Substitutions in a helical minibinder against a WW domain

The starting design was a 94-residue helical minibinder modelled against the strands and adjoining loops of a WW domain-containing protein from Strongyloidea. All structures were computed, and every statement about binding rests on a predicted score for the interface, not on a measurement.

Target sequence: MKEIKEFGSWSEQTSSSGRKYFYNRDTEVSQWEKPKEWREYEQRLAEQERLAAEQERLQQQVGHNFLLS

Starting design: GRRRDIRALRRWRRILVDILRNIDDVPRAQRSIAALIDAVDETGLTQVAYAFYTLNYALGLFSRDASAENRARARRQTRKARAAVDEGRRELNQ

Predicted complex (target, then binder):
């Protein structure tokens, strides 16, 4: 999955010393932690990917059993 | 230690005053804030670090687009960074 560098008003930044942080252009907040809403979005995306992979595995298993029978 | 951090905060405050007085010399301001970030990242002064990051971002905007809006933002964030430094000093003196 491709890494995203922005989420809503948040963007990933790198300090002059190389430290990663997150910046919100609407609130002007800087913080080291990825915002909660961004993490939750990524978790939902990862779960959707797991469910799609499991569905594909089950469809392949059904097709395999049909061909062998 | 505490005393080393208090001395650093005094120096950083003087640098922030210089940035504010010379806001239109953006390369000078950018060099100054980069040095401040290098220094603060070696401390546990989290709120000061966040204020320096926000100031650095505002100076980047001003460097790319010298509008009145971006100038005002850079000045506002410099004053906020100075306030964060002042708060850090008060907390360490308790």
């Amino acid at each position: 999955m491709k890494e995203i560098k922005e989420f809503g008003s948040w963007s990933e930044q790198t300090s002059s010393s190389g430290r990663k942080y997150f910046y919100n252009r609407d609130t002007e907040v800087s913080q080291w932690e990825k915002p909660k809403e961004w993490r939750e979005y990524e978790q939902r995306l990862a779960e959707q990917e797991r469910l799609a992979a499991e569905q594909e595995r089950l469809q392949q298993q059904v097709g395999h059993n049909f061909l062998l029978s | 230690g505490r005393r080393r951090d208090i001395r650093a905060l005094r120096r950083w405050r003087r640098i922030l005053v210089d940035i504010l007085r010379n806001i239109d010399d953006v390369p000078r301001a950018q060099r100054s804030i980069a040095a401040l970030i290098d220094a603060v990242d070696e401390t546990g002064l989290t709120q000061v670090a966040y204020a320096f990051y926000t100031l650095n971002y505002a100076l980047g905007l001003f460097s790319r687009d010298a509008s009145a809006e971006n100038r005002a933002r850079a000045r506002r964030q410099t004053r906020k960074a100075r306030a964060a430094v002042d708060e850090g000093r008060r907390e360490l003196n308790q």

Binder helix 2 met the target around Ser15, Ser16 and Ser17. Helix 3 lay across the target's aromatic residues Tyr21, Tyr23 and Trp32, and helix 4 directed Arg73, Arg76 and Gln77 at target Glu28.

The first candidate had valine in place of Ala34, which made a backbone hydrogen bond with target Ser16, and histidine in place of Gln77, which hydrogen-bonded to target Glu28. It was superior by the score and became the running best, carrying both substitutions forward. Val34 rested against Ser16, and His77 kept the bond to Glu28 while also packing against it, although binder Tyr57 lost touch with target Gln13. Added packing may have helped, but neither substitution could be credited alone.

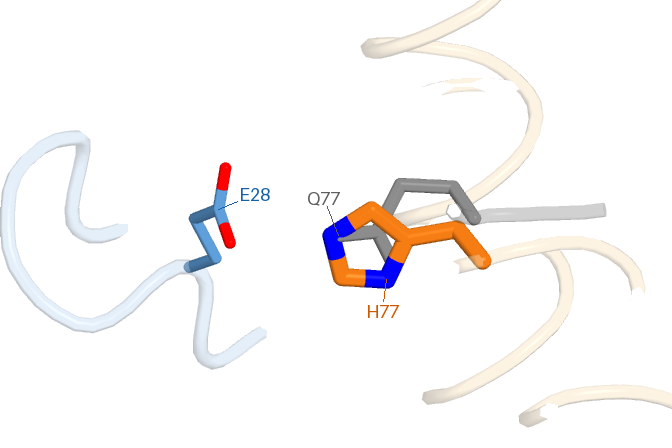
Histidine (orange) in place of Gln77 (gray), beside target Glu28 (blue). The close-ups each come from a single predicted structure, whose polar contacts are dashed; some don't hold up in repeat predictions, and the text doesn't count them.

Next came phenylalanine in place of Asp41 and arginine in place of Tyr50. Asp41 had hydrogen-bonded to target Ser15 and Ser17 and touched Arg19. Tyr50 had lain along target Ser30, Gln31 and Trp32, bonding to Glu33 and the Trp32 backbone. The candidate was predicted to bind far more weakly and could not be placed reliably, perhaps because both hydrogen-bond networks were disturbed.

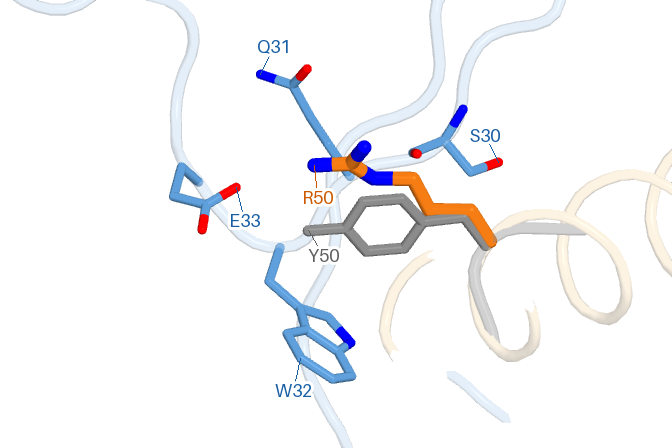
Arginine in place of Tyr50, overlaid on the earlier pose, with target Ser30 through Glu33.

Serine in place of Val34, which touched target Ser16, was paired with aspartate in place of Arg73, which formed a salt bridge with target Glu28. By the score, the pair was far inferior to the running best. No dependable pose emerged, and an acid facing Glu28 would plausibly be repelled.

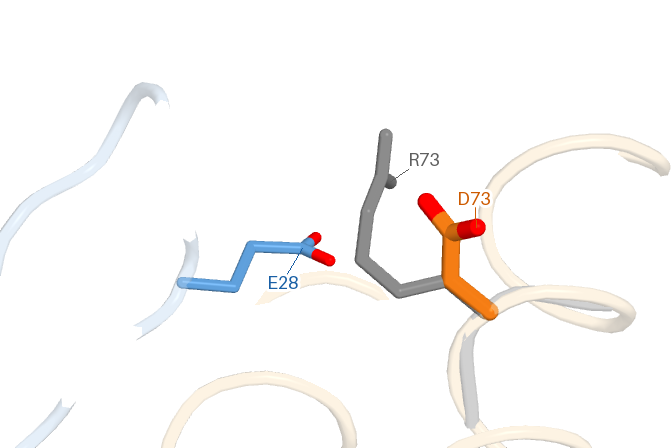
Aspartate in place of Arg73, overlaid on the earlier pose, with target Glu28.

Another candidate had methionine in place of Ile37, which grazed target Ser15 and Ser16, and asparagine in place of Tyr53, which contacted target Ser15, Tyr21, Ser30 and Trp32 and hydrogen-bonded to the last. Predicted binding was much weaker, with the placement uncertain. A polar amide may have suited this partly aromatic patch poorly, though methionine could also have contributed.

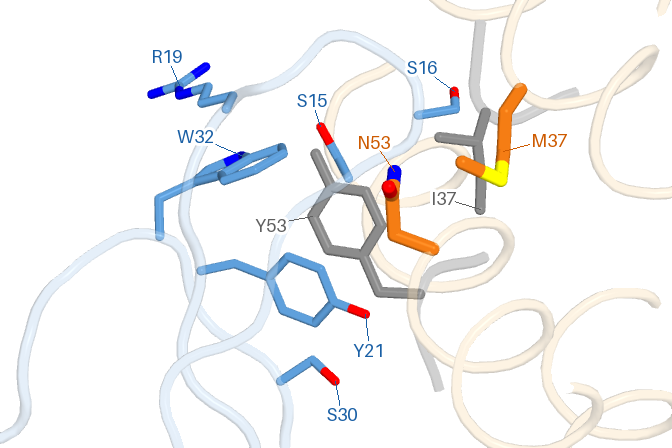
Asparagine in place of Tyr53 and methionine in place of Ile37, near target Ser15, Ser16, Tyr21 and Trp32.

Threonine in place of Arg73, the salt-bridge partner of target Glu28, was tried alone. It proved far inferior by the score and gave no trustworthy pose. Short, neutral threonine probably lacked both the reach and the charge to engage the glutamate.

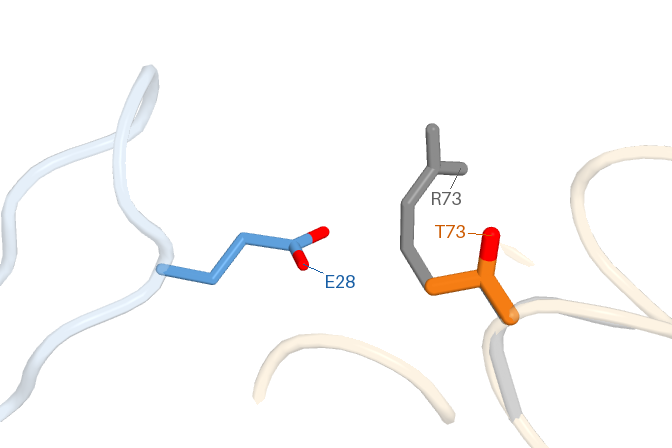
Threonine in place of Arg73, overlaid on the earlier pose, with target Glu28.

Methionine in place of Tyr57, which leaned on target Tyr23, came with phenylalanine in place of His77, which packed against and bonded to target Glu28. This candidate was predicted to bind much more weakly. Met57 touched target Gln13 and Tyr23, and Phe77 still met Glu28 but without a hydrogen bond. Losing that bond or the tyrosine ring could have been the cost.

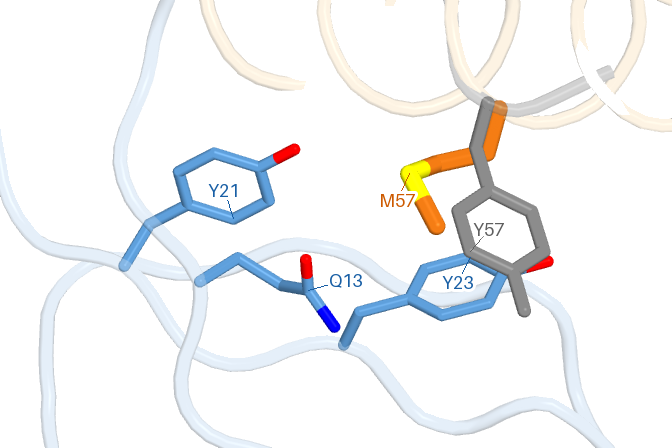
Methionine in place of Tyr57, with target Gln13, Tyr21 and Tyr23.

The following candidate carried serine in place of Asp41, the partner of target Ser15 and Ser17, and glutamine in place of Thr54, which hydrogen-bonded to target Ser30 and the Glu28 backbone. It was greatly inferior by the score, and its position was unresolved. Both sites stayed polar, so altered side-chain lengths may have spoiled the bonding geometry.

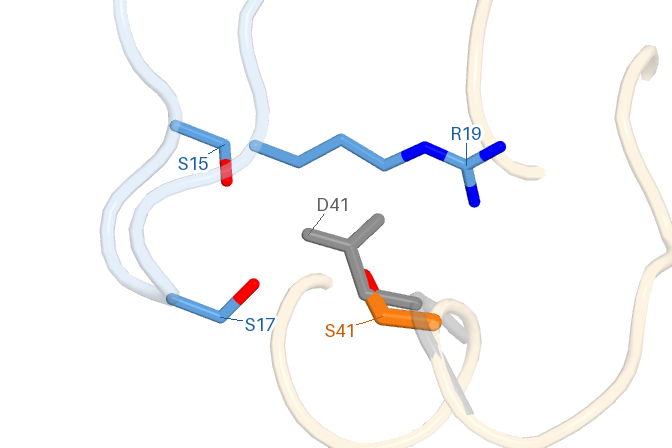
Serine in place of Asp41, overlaid on the earlier pose, with target Ser15, Ser17 and Arg19.

Isoleucine in place of Val34, against target Ser16, was combined with phenylalanine in place of Tyr50, which bonded to target Trp32 and Glu33. Much weaker binding was predicted, without a credible pose. Either extra bulk by the serine loop or the missing hydroxyl might have been responsible.

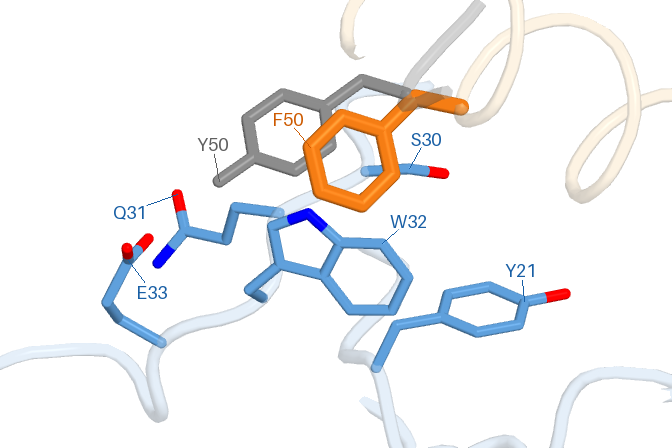
Phenylalanine in place of Tyr50, with target Tyr21 and Ser30 through Glu33.

Phenylalanine in place of Tyr50 was then tested alone, at the same site along target Ser30 to Glu33. It too was far inferior by the score and could not be positioned with confidence. Since only the hydroxyl had been removed, its hydrogen bonding probably supplied something ring packing could not.

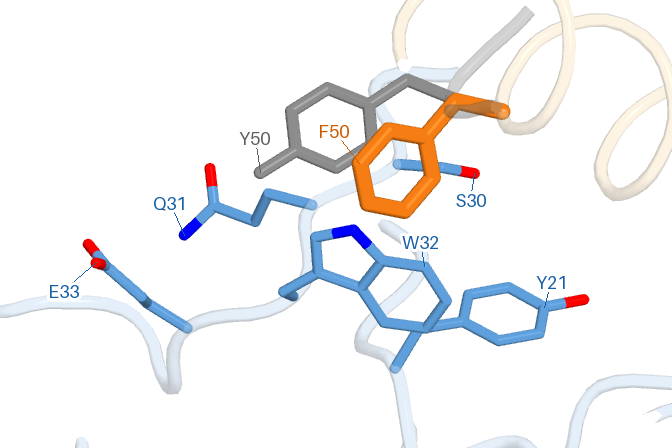
Phenylalanine in place of Tyr50, near target Ser30, Gln31, Trp32 and Glu33.

Tyrosine in place of Asp41, which bonded to target Ser15 and Ser17, accompanied leucine in place of Tyr57, which touched target Tyr23. The candidate was expected to bind far more weakly, and its contacts could not be read reliably. A large ring may have crowded the serine loop, or leucine may have matched Tyr23 less well.

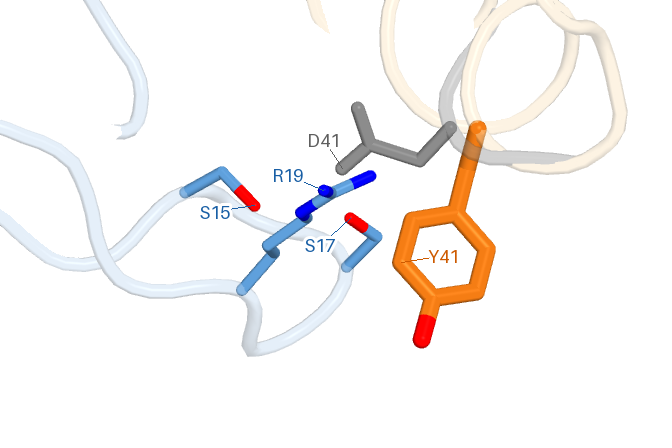
Tyrosine in place of Asp41, with target Ser15, Ser17 and Arg19.

Then came serine in place of Asp38, which hydrogen-bonded to target Ser16, and aspartate in place of Thr46, which rested on target Trp32. The score marked this candidate as far inferior, and no clear pose was found. A lost bond and a charge beside the indole ring were both possible causes.

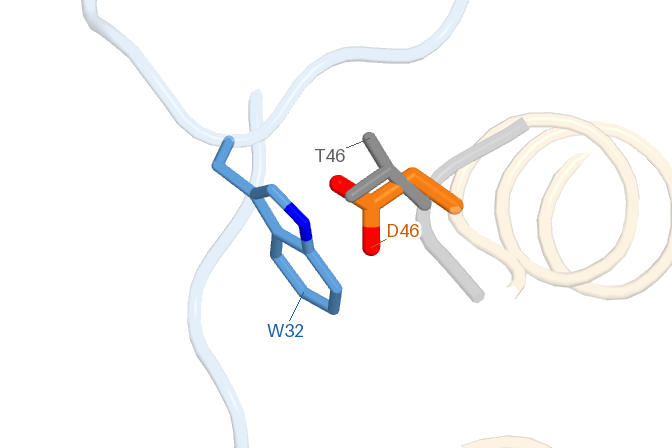
Aspartate in place of Thr46, with target Trp32.

Aspartate in place of Thr46, the neighbor of target Trp32, was also tried by itself. Predicted binding was again much weaker and the placement doubtful. This substitution therefore sufficed for a large loss, probably because a carboxylate is costly to strip of water against an aromatic surface.

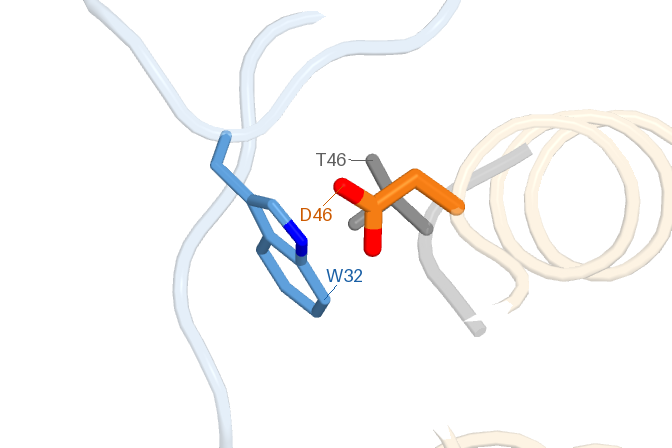
Aspartate in place of Thr46, beside the target's Trp32.

The next candidate had phenylalanine in place of Tyr53, which sat among target Ser15, Tyr21, Ser30 and Trp32 and bonded to Trp32. It was far inferior by the score, with no reliable pose. One possibility was that a bulky ring fitted here only when it also offered a hydrogen bond.

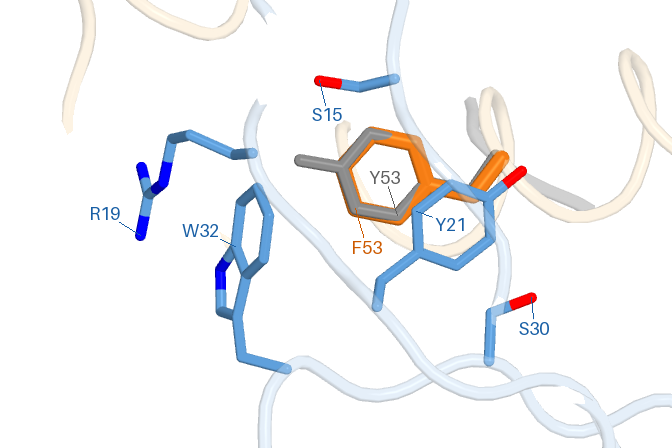
Phenylalanine in place of Tyr53, with target Ser15, Tyr21, Ser30 and Trp32.

Tryptophan in place of Thr46, which touched target Trp32, was joined by tyrosine in place of Arg73, which paired with target Glu28. Far weaker binding was predicted, and the pose remained uncertain. Crowding at Trp32, loss of the salt bridge, or both could have explained it.

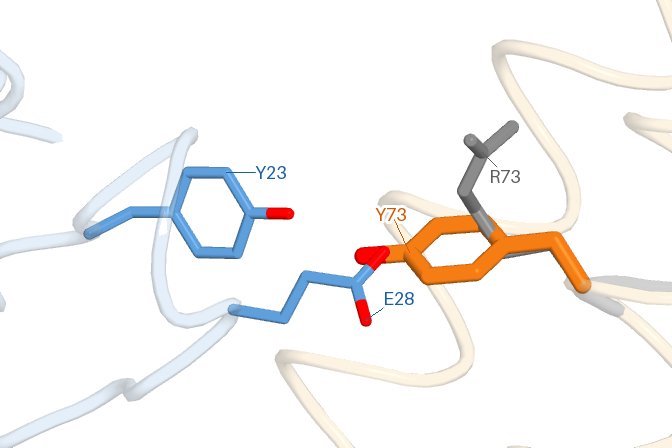
Tyrosine in place of Arg73, overlaid on the earlier pose, with target Tyr23 and Glu28.

Glutamate in place of Thr43 altered a binder loop residue that had no consistent contact with the target. Predicted binding was essentially unchanged, and the substitution was not kept. Glu43 likewise found no lasting partner. Elsewhere, binder Ala49 and Tyr57 gained contact with target Trp32 and Gln13, respectively, while Asp38 lost its bond to target Ser16 and Asp41 its packing on target Ser17 and Arg19. These shifts may have balanced out.

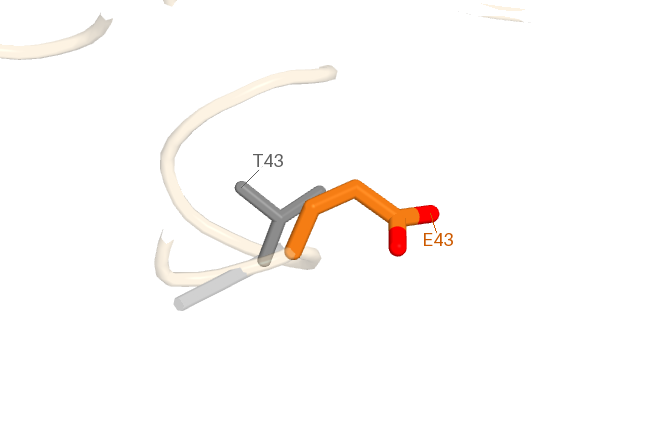
Glutamate in place of Thr43, with no target residue near enough to be drawn.

Valine in place of Tyr53 revisited the residue that lay against target Ser15, Tyr21, Ser30 and Trp32 and bonded to Trp32. This candidate was predicted to bind more tightly and became the running best. Val53 touched only target Tyr21, while binder Ala49 now met target Trp32 and Tyr57 regained target Gln13. Binder Asp38 lost its bond to target Ser16, and Asp41 lost its bond to target Ser15 and its packing on Ser17. A compact, nonpolar side chain may have let helix 3 settle in a way that bulky phenylalanine and polar asparagine did not, though the contacts alone did not explain the gain.

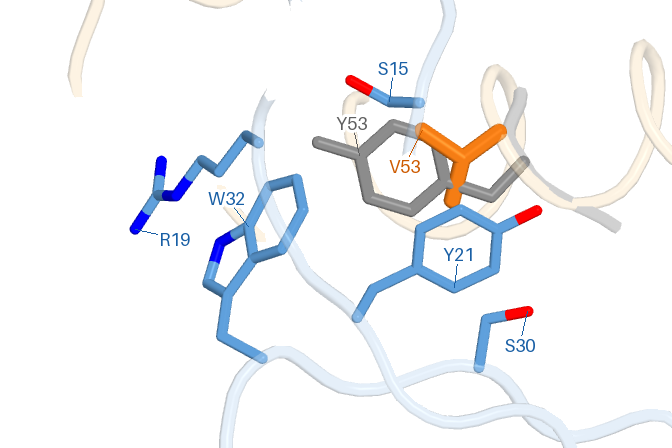
Valine in place of Tyr53, with target Ser15, Tyr21, Ser30 and Trp32.

Tryptophan in place of Tyr57, which rested against target Gln13 and Tyr23, came next. By the score it was far inferior to the new running best, and no convincing pose emerged. The larger indole may not have fitted the space tyrosine occupied.

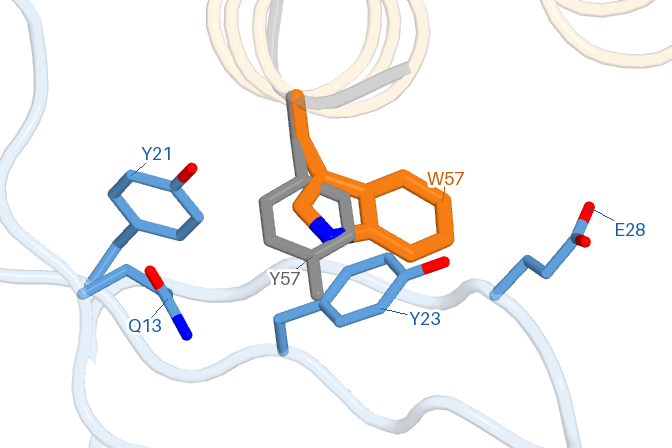
Tryptophan in place of Tyr57, overlaid on the earlier pose, with target Gln13, Tyr21, Tyr23 and Glu28.

Asparagine in place of Tyr50 changed the residue that ran along target Ser30 to Trp32 and bonded to Glu33 and the Trp32 backbone. The candidate was predicted to bind much more weakly, with its placement in doubt. Asparagine can form hydrogen bonds, but it was probably too short to reach those partners and had no ring to pack.

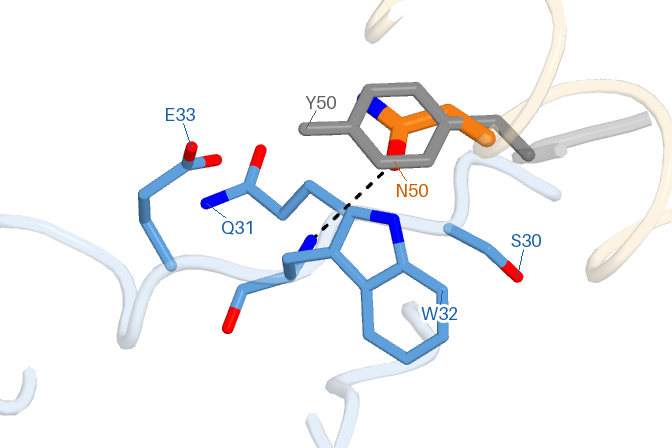
Asparagine in place of Tyr50, with target Ser30 through Glu33.

The best design overall had valine in place of Ala34, valine in place of Tyr53 and histidine in place of Gln77. It was far superior to the start by the score, and its interface was predicted with confidence.

Final design: GRRRDIRALRRWRRILVDILRNIDDVPRAQRSIVALIDAVDETGLTQVAYAFVTLNYALGLFSRDASAENRARARRHTRKARAAVDEGRRELNQ

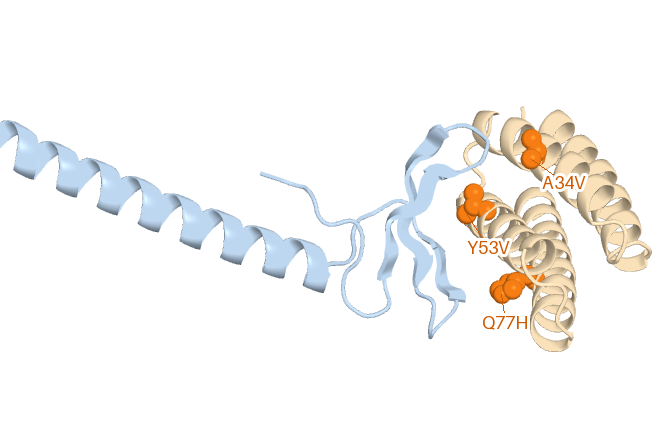
The final complex, with the target pale blue, the binder pale orange and the substituted side chains as orange spheres.

Taken together, the predictions favored tyrosine at binder position 50, with both ring and hydroxyl engaging target Ser30 to Glu33, and compact, nonpolar valine at 53 against target Tyr21. They also favored tyrosine at 57 against target Gln13 and Tyr23, and a long, positive side chain at 73, which met target Glu28 alongside binder Arg76 and His77. The support for Val34 by target Ser16, Asp41 by target Ser17, Thr54 by target Ser30 and a hydrogen-bonding residue at 77 was less direct, since those positions changed only in pairs. The predictions argued against removing the hydroxyl or ring at 50, dropping the positive charge at 73, placing an acid at 46 beside target Trp32, and using phenylalanine at 53 or tryptophan at 57.